This site on a DUF493 domain-containing protein from Flexistipes poses a mixed chemical problem. Greasy side chains that favor burial lie next to charged groups and backbone atoms that need polar partners, and a binder has to satisfy both across helices, loops and strands.

The target sequence: MANRFDELMEFPSIYTFKIIGKNSGTFKKDVQNLKTEDREWEQTEALSKGDNYISFRLTTVIENSDELEYFYRHISKIRDLHFYV

The starting nanobody (VHH), numbered sequentially along the chain: QVQLQESGGGLVQTGGSLRLSCKASGRTSGILLVAWSRQAPGKQREFVASILVVLDVTYYSGSVKGRFTVSRDNAKETVYLQMNDLKPEDSAVYYCAAYARSSSSSGGSFETYWGRGTQVTVSS

This is the structural model for those sequences.
């Protein structure tokens, strides 16, 4: 495994993803589809650049490093994605 | 591609304080997370504290929560670890690590870059 998150944080941990993309139905739907039903999610949004872009903050409990890799892999495939951290 | 330099280690009495610095250079734009870990002789390296760089969200191990604070100075490309109320069991080599998205890869490849470490010794 190339991922060493286990040495960079303890699990479980409350973790926040920031995901920015076009203010489009496609982007927003793909972001909502990230939220798995097996846990609680907190979400906030903000608009930017004359409402052309939307930023989501998604917060949940992450149980282990494999889950972080899972979410980052799926975030990287979101349509109309501009940036994520 | 990312280079990290720790500084600020030294000898301190029980109950004392130290501030460690981790200066990042090279391709710093892809850094997601900067972490502090430590390794005492005969023990495995353990997580201490970390910060999600852009969001300024911080995480702490249970053993240091309430005593240590991680922070960032974006203008200096530097992450700090403020260590208060130090105890002999805090003695270790402290390492800075950066977890970074590869700028040349698609699909979310990540790499971890480690500093060389700085020694912290807490005497009774």
């Amino acid at each position: 495994m190339a991922n060493r998150f286990d040495e960079l944080m303890e699990f479980p941990s409350i973790y926040t993803f920031k995901i920015i993309g076009k203010n489009s139905g496609t982007f927003k739907k793909d972001v909502q589809n990230l939220k798995t039903e097996d846990r609680e999610w907190e979400q906030t949004e903000a608009l930017s650049k004359g409402d052309n872009y939307i930023s989501f903050r998604l917060t949940t409990v992450i149980e282990n490093s494999d889950e972080l890799e899972y979410f980052y892999r799926h975030i990287s495939k979101i349509r109309d994605l501009h940036f994520y951290v | 591609q990312v280079q990290l330099q720790e500084s600020g280690g030294g000898l301190v009495q029980t109950g004392g304080s130290l501030r460690l610095s981790c200066k990042a250079s090279g391709r710093t734009s892809g850094i997601l997370l900067v972490a502090w870990s430590r390794q005492a002789p005969g023990k495995q390296r353990e997580f201490v504290a970390s910060i999600l760089v852009v969001l300024d969200v911080t995480y702490y191990s249970g053993s240091v929560k309430g005593r240590f604070t991680v922070s960032r100075d974006n203008a200096k490309e530097t992450v700090y670890l403020q260590m208060n109320d130090l105890k002999p069991e805090d003695s270790a080599v402290y390492y800075c690590a950066a977890y970074a998205r590869s700028s040349s890869s698609s699909g979310g490849s990540f790499e971890t870059y480690w500093g060389r470490g700085t020694q912290v010794t807490v005497s009774s």

At the start, the nanobody's L33, A35, F47 and Y99 surround target L8, while its R45 forms a salt bridge with target E7. CDR2 lies against the target's strand residues, and CDR3 reaches target Y72 and Y84. All structures and binding changes here are computed, and none has been confirmed by measurement.

## Design 1: L55F+G108V

Per the model, binding after L55F+G108V moves downward from the start. Binder L55 originally rests on target T16, K18 and V85, while G108 grazes target S76 and Y84. Both replacements add bulk, so crowding is plausible, but the variant has no reliable pose to check. Neither mutation is kept.

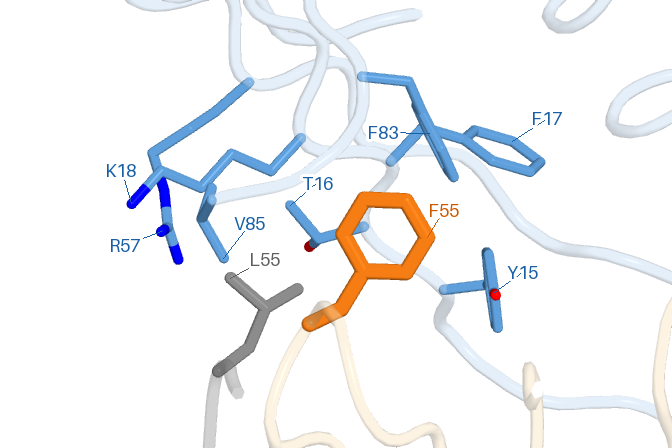
L55F near target T16, K18 and V85, with the old side chain gray, the new one orange and target residues blue. These views use one predicted model apiece and draw its polar contacts as dashes; the text goes by what most predictions agree on, which may be fewer bonds.

## Design 2: L52V+L55Y+Y99H

If you make L52V+L55Y+Y99H, predicted binding goes down. Valine shortens the side chain touching target Y15, tyrosine enlarges the one over target K18, and histidine puts a more polar ring by target F5 and L8. Any of these could hurt, and the uncertain placement leaves them inseparable. The starting design stays.

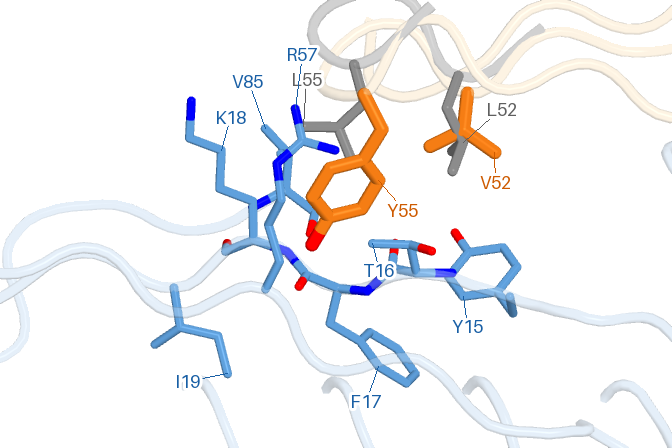
L55Y+L52V laid onto the earlier pose, near target Y15, T16, K18 and V85.

## Design 3: S50E+A97Y+G107N

Owing to S50E+A97Y+G107N, the modeled complex weakens. Binder S50 hydrogen-bonds to the backbone of target L8, a job that a longer, negatively charged glutamate would probably do poorly. A97 and G107, which skim target L8 and S76 respectively, also grow. No dependable pose emerges, and the set is dropped.

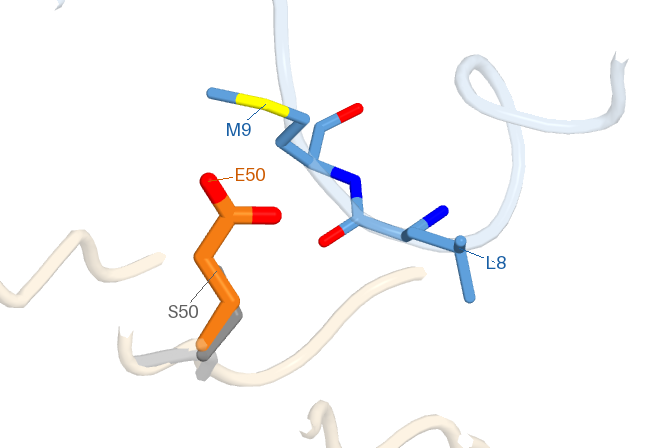
S50E laid onto the earlier pose, beside target L8 and M9.

## Design 4: L52F+Y59S

When L52F+Y59S is modeled, the complex is destabilized. Binder Y59 lies against target M9, S13 and Y15 and hydrogen-bonds to the I14 backbone, a reach that serine is unlikely to match. L52F also adds a ring beside target Y15. The model cannot place this variant with confidence, and it is discarded.

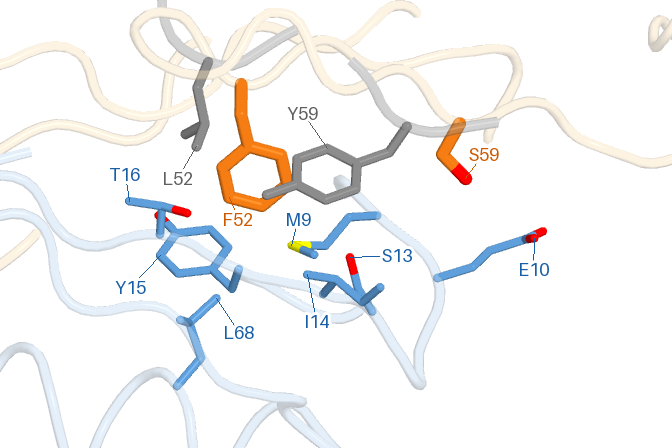
Y59S+L52F near target M9, S13, I14 and Y15.

## Design 5: L33M

The predicted effect of L33M on binding is about neutral. Methionine sits against target L8 just as leucine does. Both are medium-sized and hydrophobic, which probably explains the even trade. The starting design remains the best design so far.

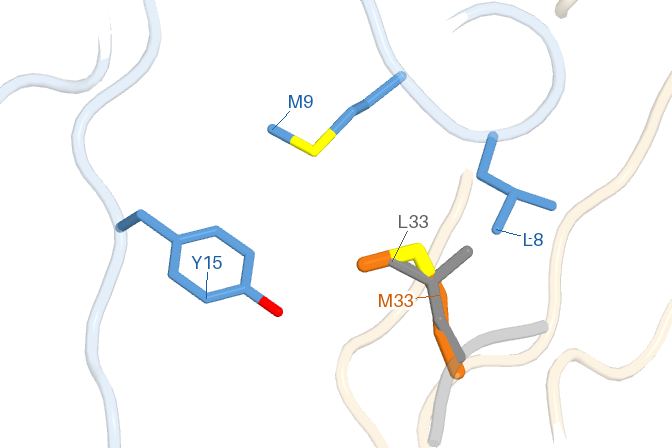
L33M beside target L8, M9 and Y15.

## Design 6: L33R

Per the model, L33R moves binding downward. Leucine's nonpolar contact with target L8 gives way to an unresolved binding mode. Since methionine is tolerated here, the likely trouble is arginine's charge or extra length in greasy surroundings. Leucine stays.

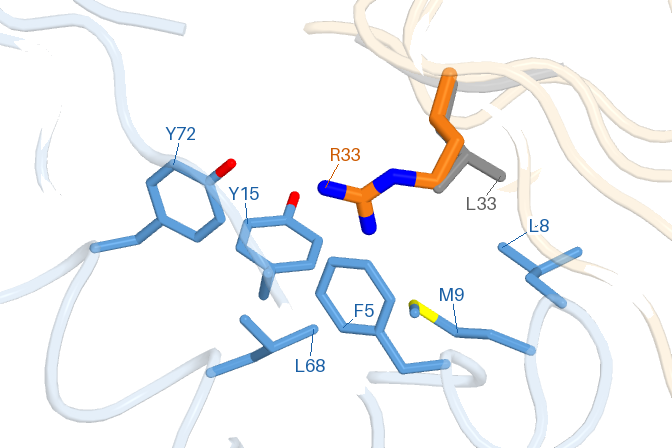
R33 of the L33R variant laid onto the earlier pose, near target F5, L8, M9 and Y15.

## Design 7: L33Y+L55Q+Y99F

Make L33Y+L55Q+Y99F, and expected binding falls. The set adds a large ring near target L8, puts an amide where leucine meets target T16, K18 and V85, and removes the hydroxyl from the ring touching target F5 and L8. Without a trustworthy pose, I can't apportion the loss. None is carried forward.

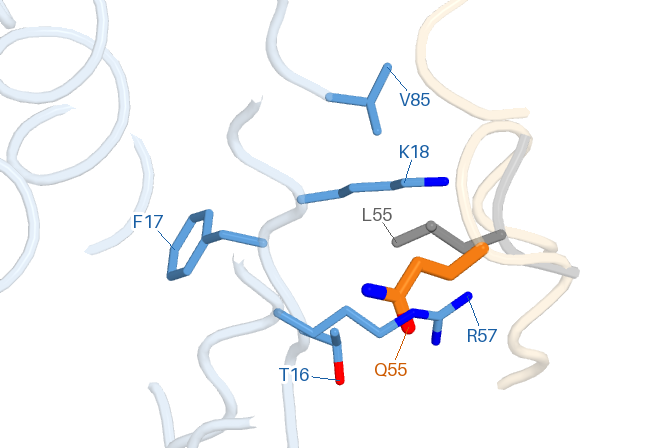
L55Q laid onto the earlier pose, near target T16, K18 and V85.

## Design 8: Y99A

Owing to Y99A, the predicted complex strengthens greatly. The binder's tyrosine presses against target F5 and L8, whereas alanine only brushes them. Meanwhile, binder F110 gains contact with target F5, and the G107 backbone gains a hydrogen bond to target S76.

My inference is that the big ring keeps the rest of CDR3 from settling onto the target. A residue can make contacts and still get in the way. This becomes the best design so far.

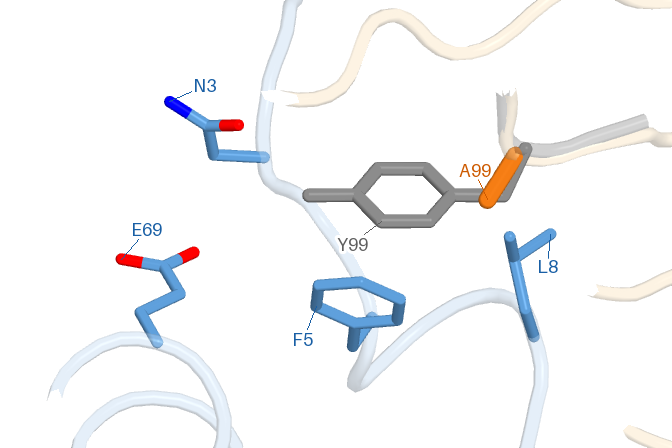
Y99A beside target F5 and L8.

## Design 9: Y59G

When Y59G is modeled on that new background, the complex is strongly destabilized. Binder Y59 touches target M9 and hydrogen-bonds to the I14 backbone, while glycine holds no lasting contact. The binder also loses R45's salt bridge to target E7 and the hydrogen bonds from S50 to target L8 and G107 to target S76. Such scattered losses suggest that the tyrosine positions the whole binder, and it stays.

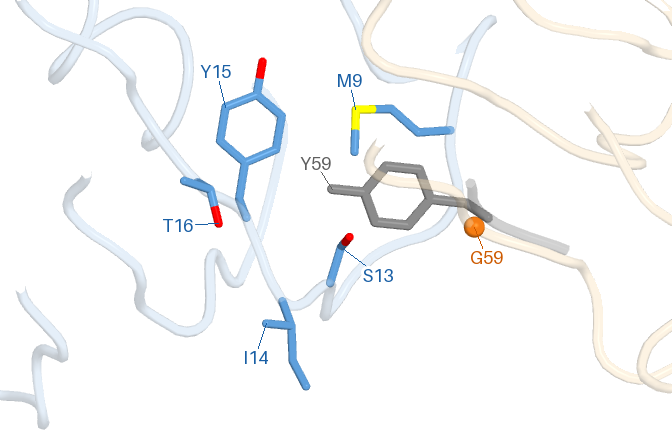
Y59G near target M9, S13, I14 and Y15.

## Design 10: L55R+G108D

The computed effect of L55R+G108D is negative. Binder R55 gives up leucine's packing on target T16, K18 and V85 and only grazes target R57, while D108 loses glycine's light contacts. Binder V54 picks up target T16, but L32 loses target F5. A positive charge near the target's K18 and R57 looks unfavorable, although G108D may share the blame. The pair is dropped.

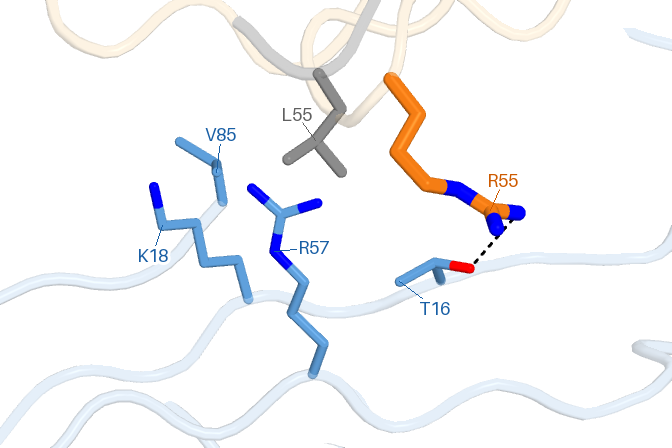
L55R near target T16, K18, R57 and V85.

## Design 11: L33N+V54W

Per the model, binding after L33N+V54W moves sharply downward. Asparagine brings a polar amide to the hydrophobic contact with target L8, and tryptophan replaces a compact valine against target V85. Poor burial and crowding are both candidates, but no convincing pose is available to distinguish them. Neither is retained.

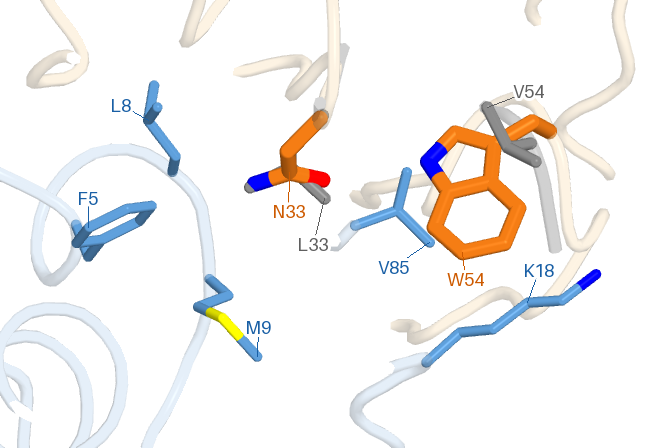
V54W+L33N laid onto the earlier pose, near target F5, L8, K18 and V85.

## Design 12: R101K+S104G

If you make R101K+S104G, predicted binding goes up. Like arginine, binder K101 lies against target Y84 and hydrogen-bonds to its backbone, though it no longer touches target F83. Position 104 has no stable contact before or after. The contacts don't explain the gain; a slimmer side chain or a more flexible loop might. Both mutations join the best design so far.

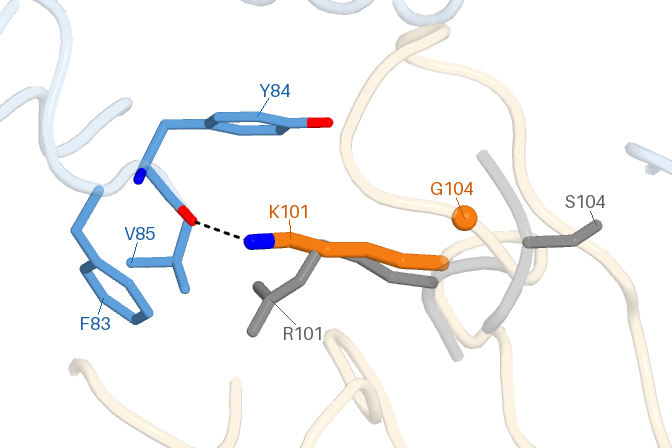
R101K+S104G with target F83, Y84 and V85.

## Design 13: L52I+F110T

Owing to L52I+F110T, the modeled complex weakens severely. Binder F110 spans the rings of target F5 and Y72, which small, polar threonine could hardly do. However, isoleucine also changes the shape presented to target Y15, and the pose is too uncertain to single out either mutation. Both are dropped.

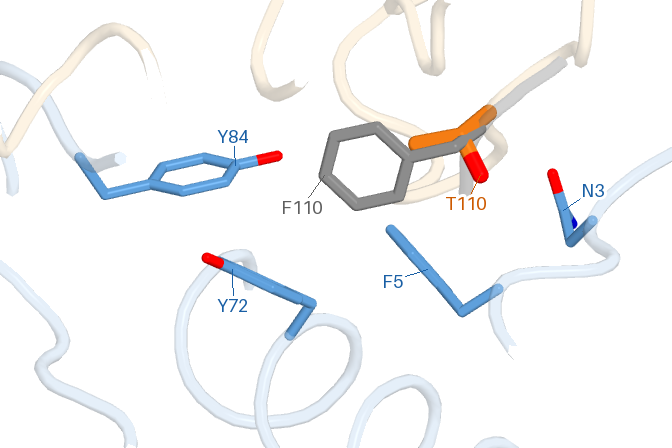
F110T laid onto the earlier pose, near target F5, Y72 and Y84.

## Design 14: A99T+S102R

When A99T+S102R is modeled, the complex is heavily destabilized. The binder adopts a different pose, with T99 against target V85 where A99 touches target F5. Position 102 has no persistent contact either way. Limited room at 99 would fit the Y99A result, but the added arginine could also contribute. The best design so far is unchanged.

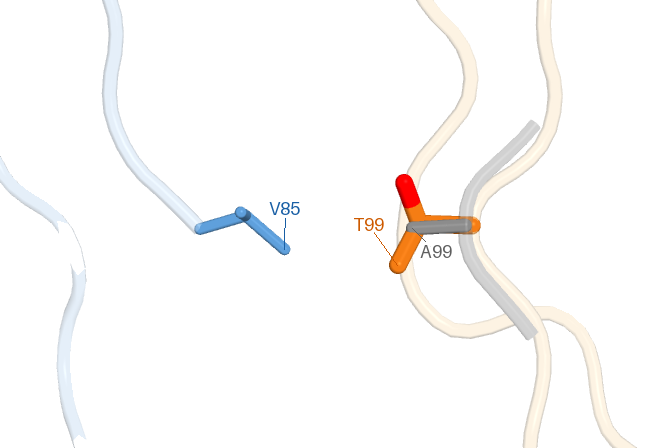
A99T near target V85, with the old binder laid onto the new pose.

## Design 15: L33M+V57N

The predicted effect of L33M+V57N is positive. Binder M33 now reaches target F5, M9 and Y15 as well as L8, and N57 lightly touches target T16. Binder Y59 gains target S13. In exchange, S37 loses its hydrogen bond to target E7, L55 loses target V85, and A99 loses target F5.

L33M is neutral in the starting design, so perhaps flexible methionine now uses room opened by Y99A. V57N could also be responsible. Both are carried forward.

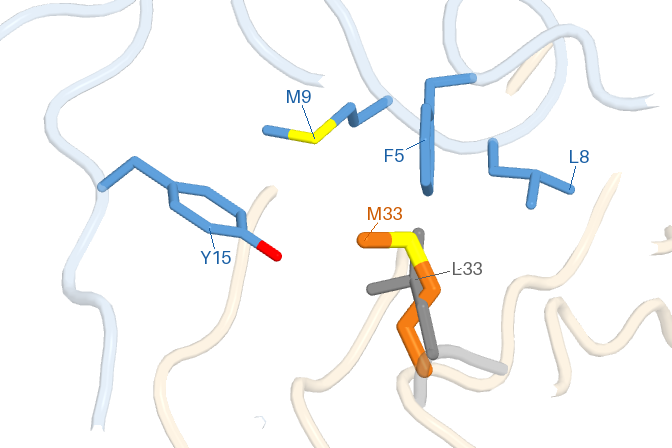
L33M among target F5, L8, M9 and Y15.

## Design 16: Y59A

Per the model, Y59A moves binding steeply downward. Alanine keeps neither tyrosine's contacts with target M9 and S13 nor its hydrogen bond to the I14 backbone. Binder S50 again loses its bond to target L8. Since alanine and glycine both fare badly, the missing ring and hydroxyl are a likelier cause than backbone flexibility. Y59 stays.

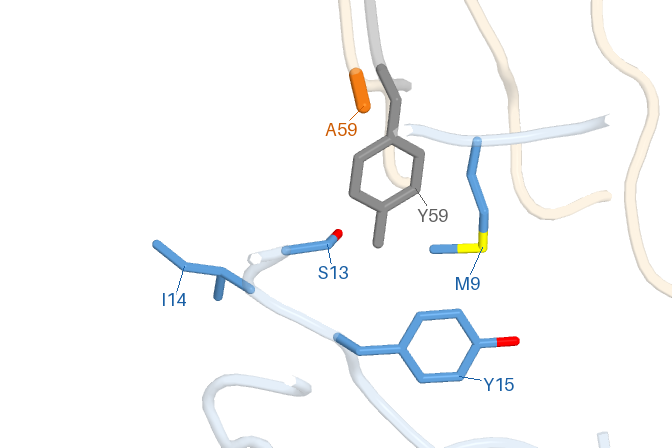
Y59A near target M9, S13, I14 and Y15.

## Design 17: G107P

If you make G107P, predicted binding roughly stays put. Proline preserves this position's backbone hydrogen bond to target S76. Binder F110 gains a backbone bond to target R4, while G108 loses one to target S76, and these may offset each other. The mutation is not kept from this design.

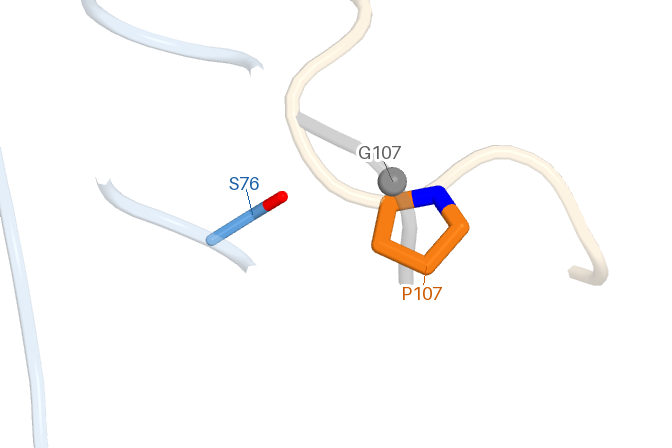
G107P beside target S76.

## Design 18: D56G+S103P+G107P

Owing to D56G+S103P+G107P, the computed complex strengthens. Positions 56 and 103 have no sustained target contact before or after, and P107 keeps the backbone bond to target S76. Binder S37 regains its bond to the target's E7 backbone, while G108 loses its bond to S76.

Since G107P alone is about neutral, the gain seems to need at least one of the other mutations. Prolines may preorganize CDR3, and glycine may ease a CDR2 turn, but the contacts don't settle it. All three are kept.

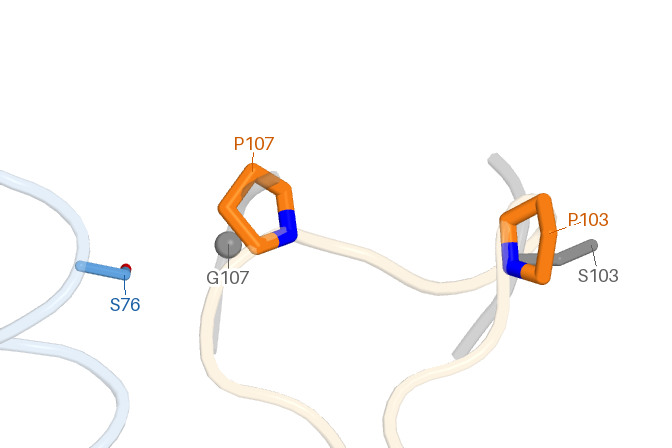
G107P+S103P with target S76.

## What the predictions favor

The best design overall is design 18, carrying L33M+D56G+V57N+Y99A+R101K+S103P+S104G+G107P. It is predicted to bind far better than the start, with a confidently modeled interface.

Its sequence: QVQLQESGGGLVQTGGSLRLSCKASGRTSGILMVAWSRQAPGKQREFVASILVVLGNTYYSGSVKGRFTVSRDNAKETVYLQMNDLKPEDSAVYYCAAAAKSPGSSPGSFETYWGRGTQVTVSS

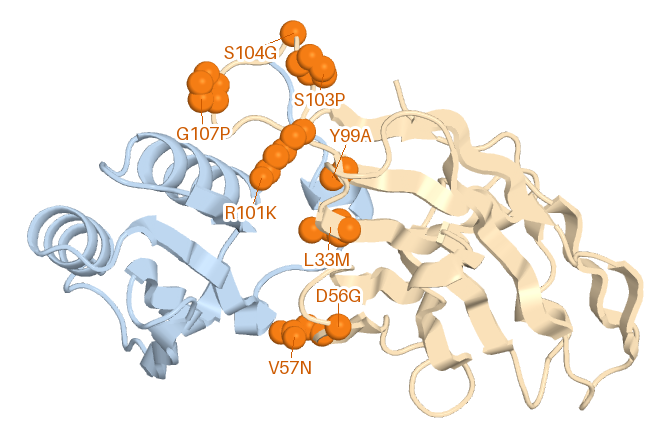
The final complex, with the target pale blue, the binder pale orange and side chains that differ from the start as orange spheres.

The predictions favor a fitted hydrophobic surface around target F5, L8 and M9. The binder supplies it through L32, M33, A35 and F47, with aromatic F110 bridging target F5 and Y72. Position 33 suits a medium nonpolar side chain, and position 99 does best with a small alanine.

Along the target's strands, the clearest preference is for binder Y59, which combines ring packing with a hydrogen bond to the target's I14 backbone. Aliphatic L52, V54 and L55 cover target Y15, V85 and T16/K18 respectively. Every design changing them loses predicted binding, though always with other mutations present.

Polar contacts complete the modeled interface: binder R45 pairs with target E7, S37 and S50 bond to the target's E7 and L8 backbone, K101 bonds to the target's Y84 backbone, and the CDR3 backbone meets target S76 and Y84.

The predictions argue most directly against shrinking Y59, putting arginine at 33 or restoring tyrosine at 99. More tentatively, they disfavor a small polar residue at 110 and a positive charge at 55, opposite the target's K18 and R57.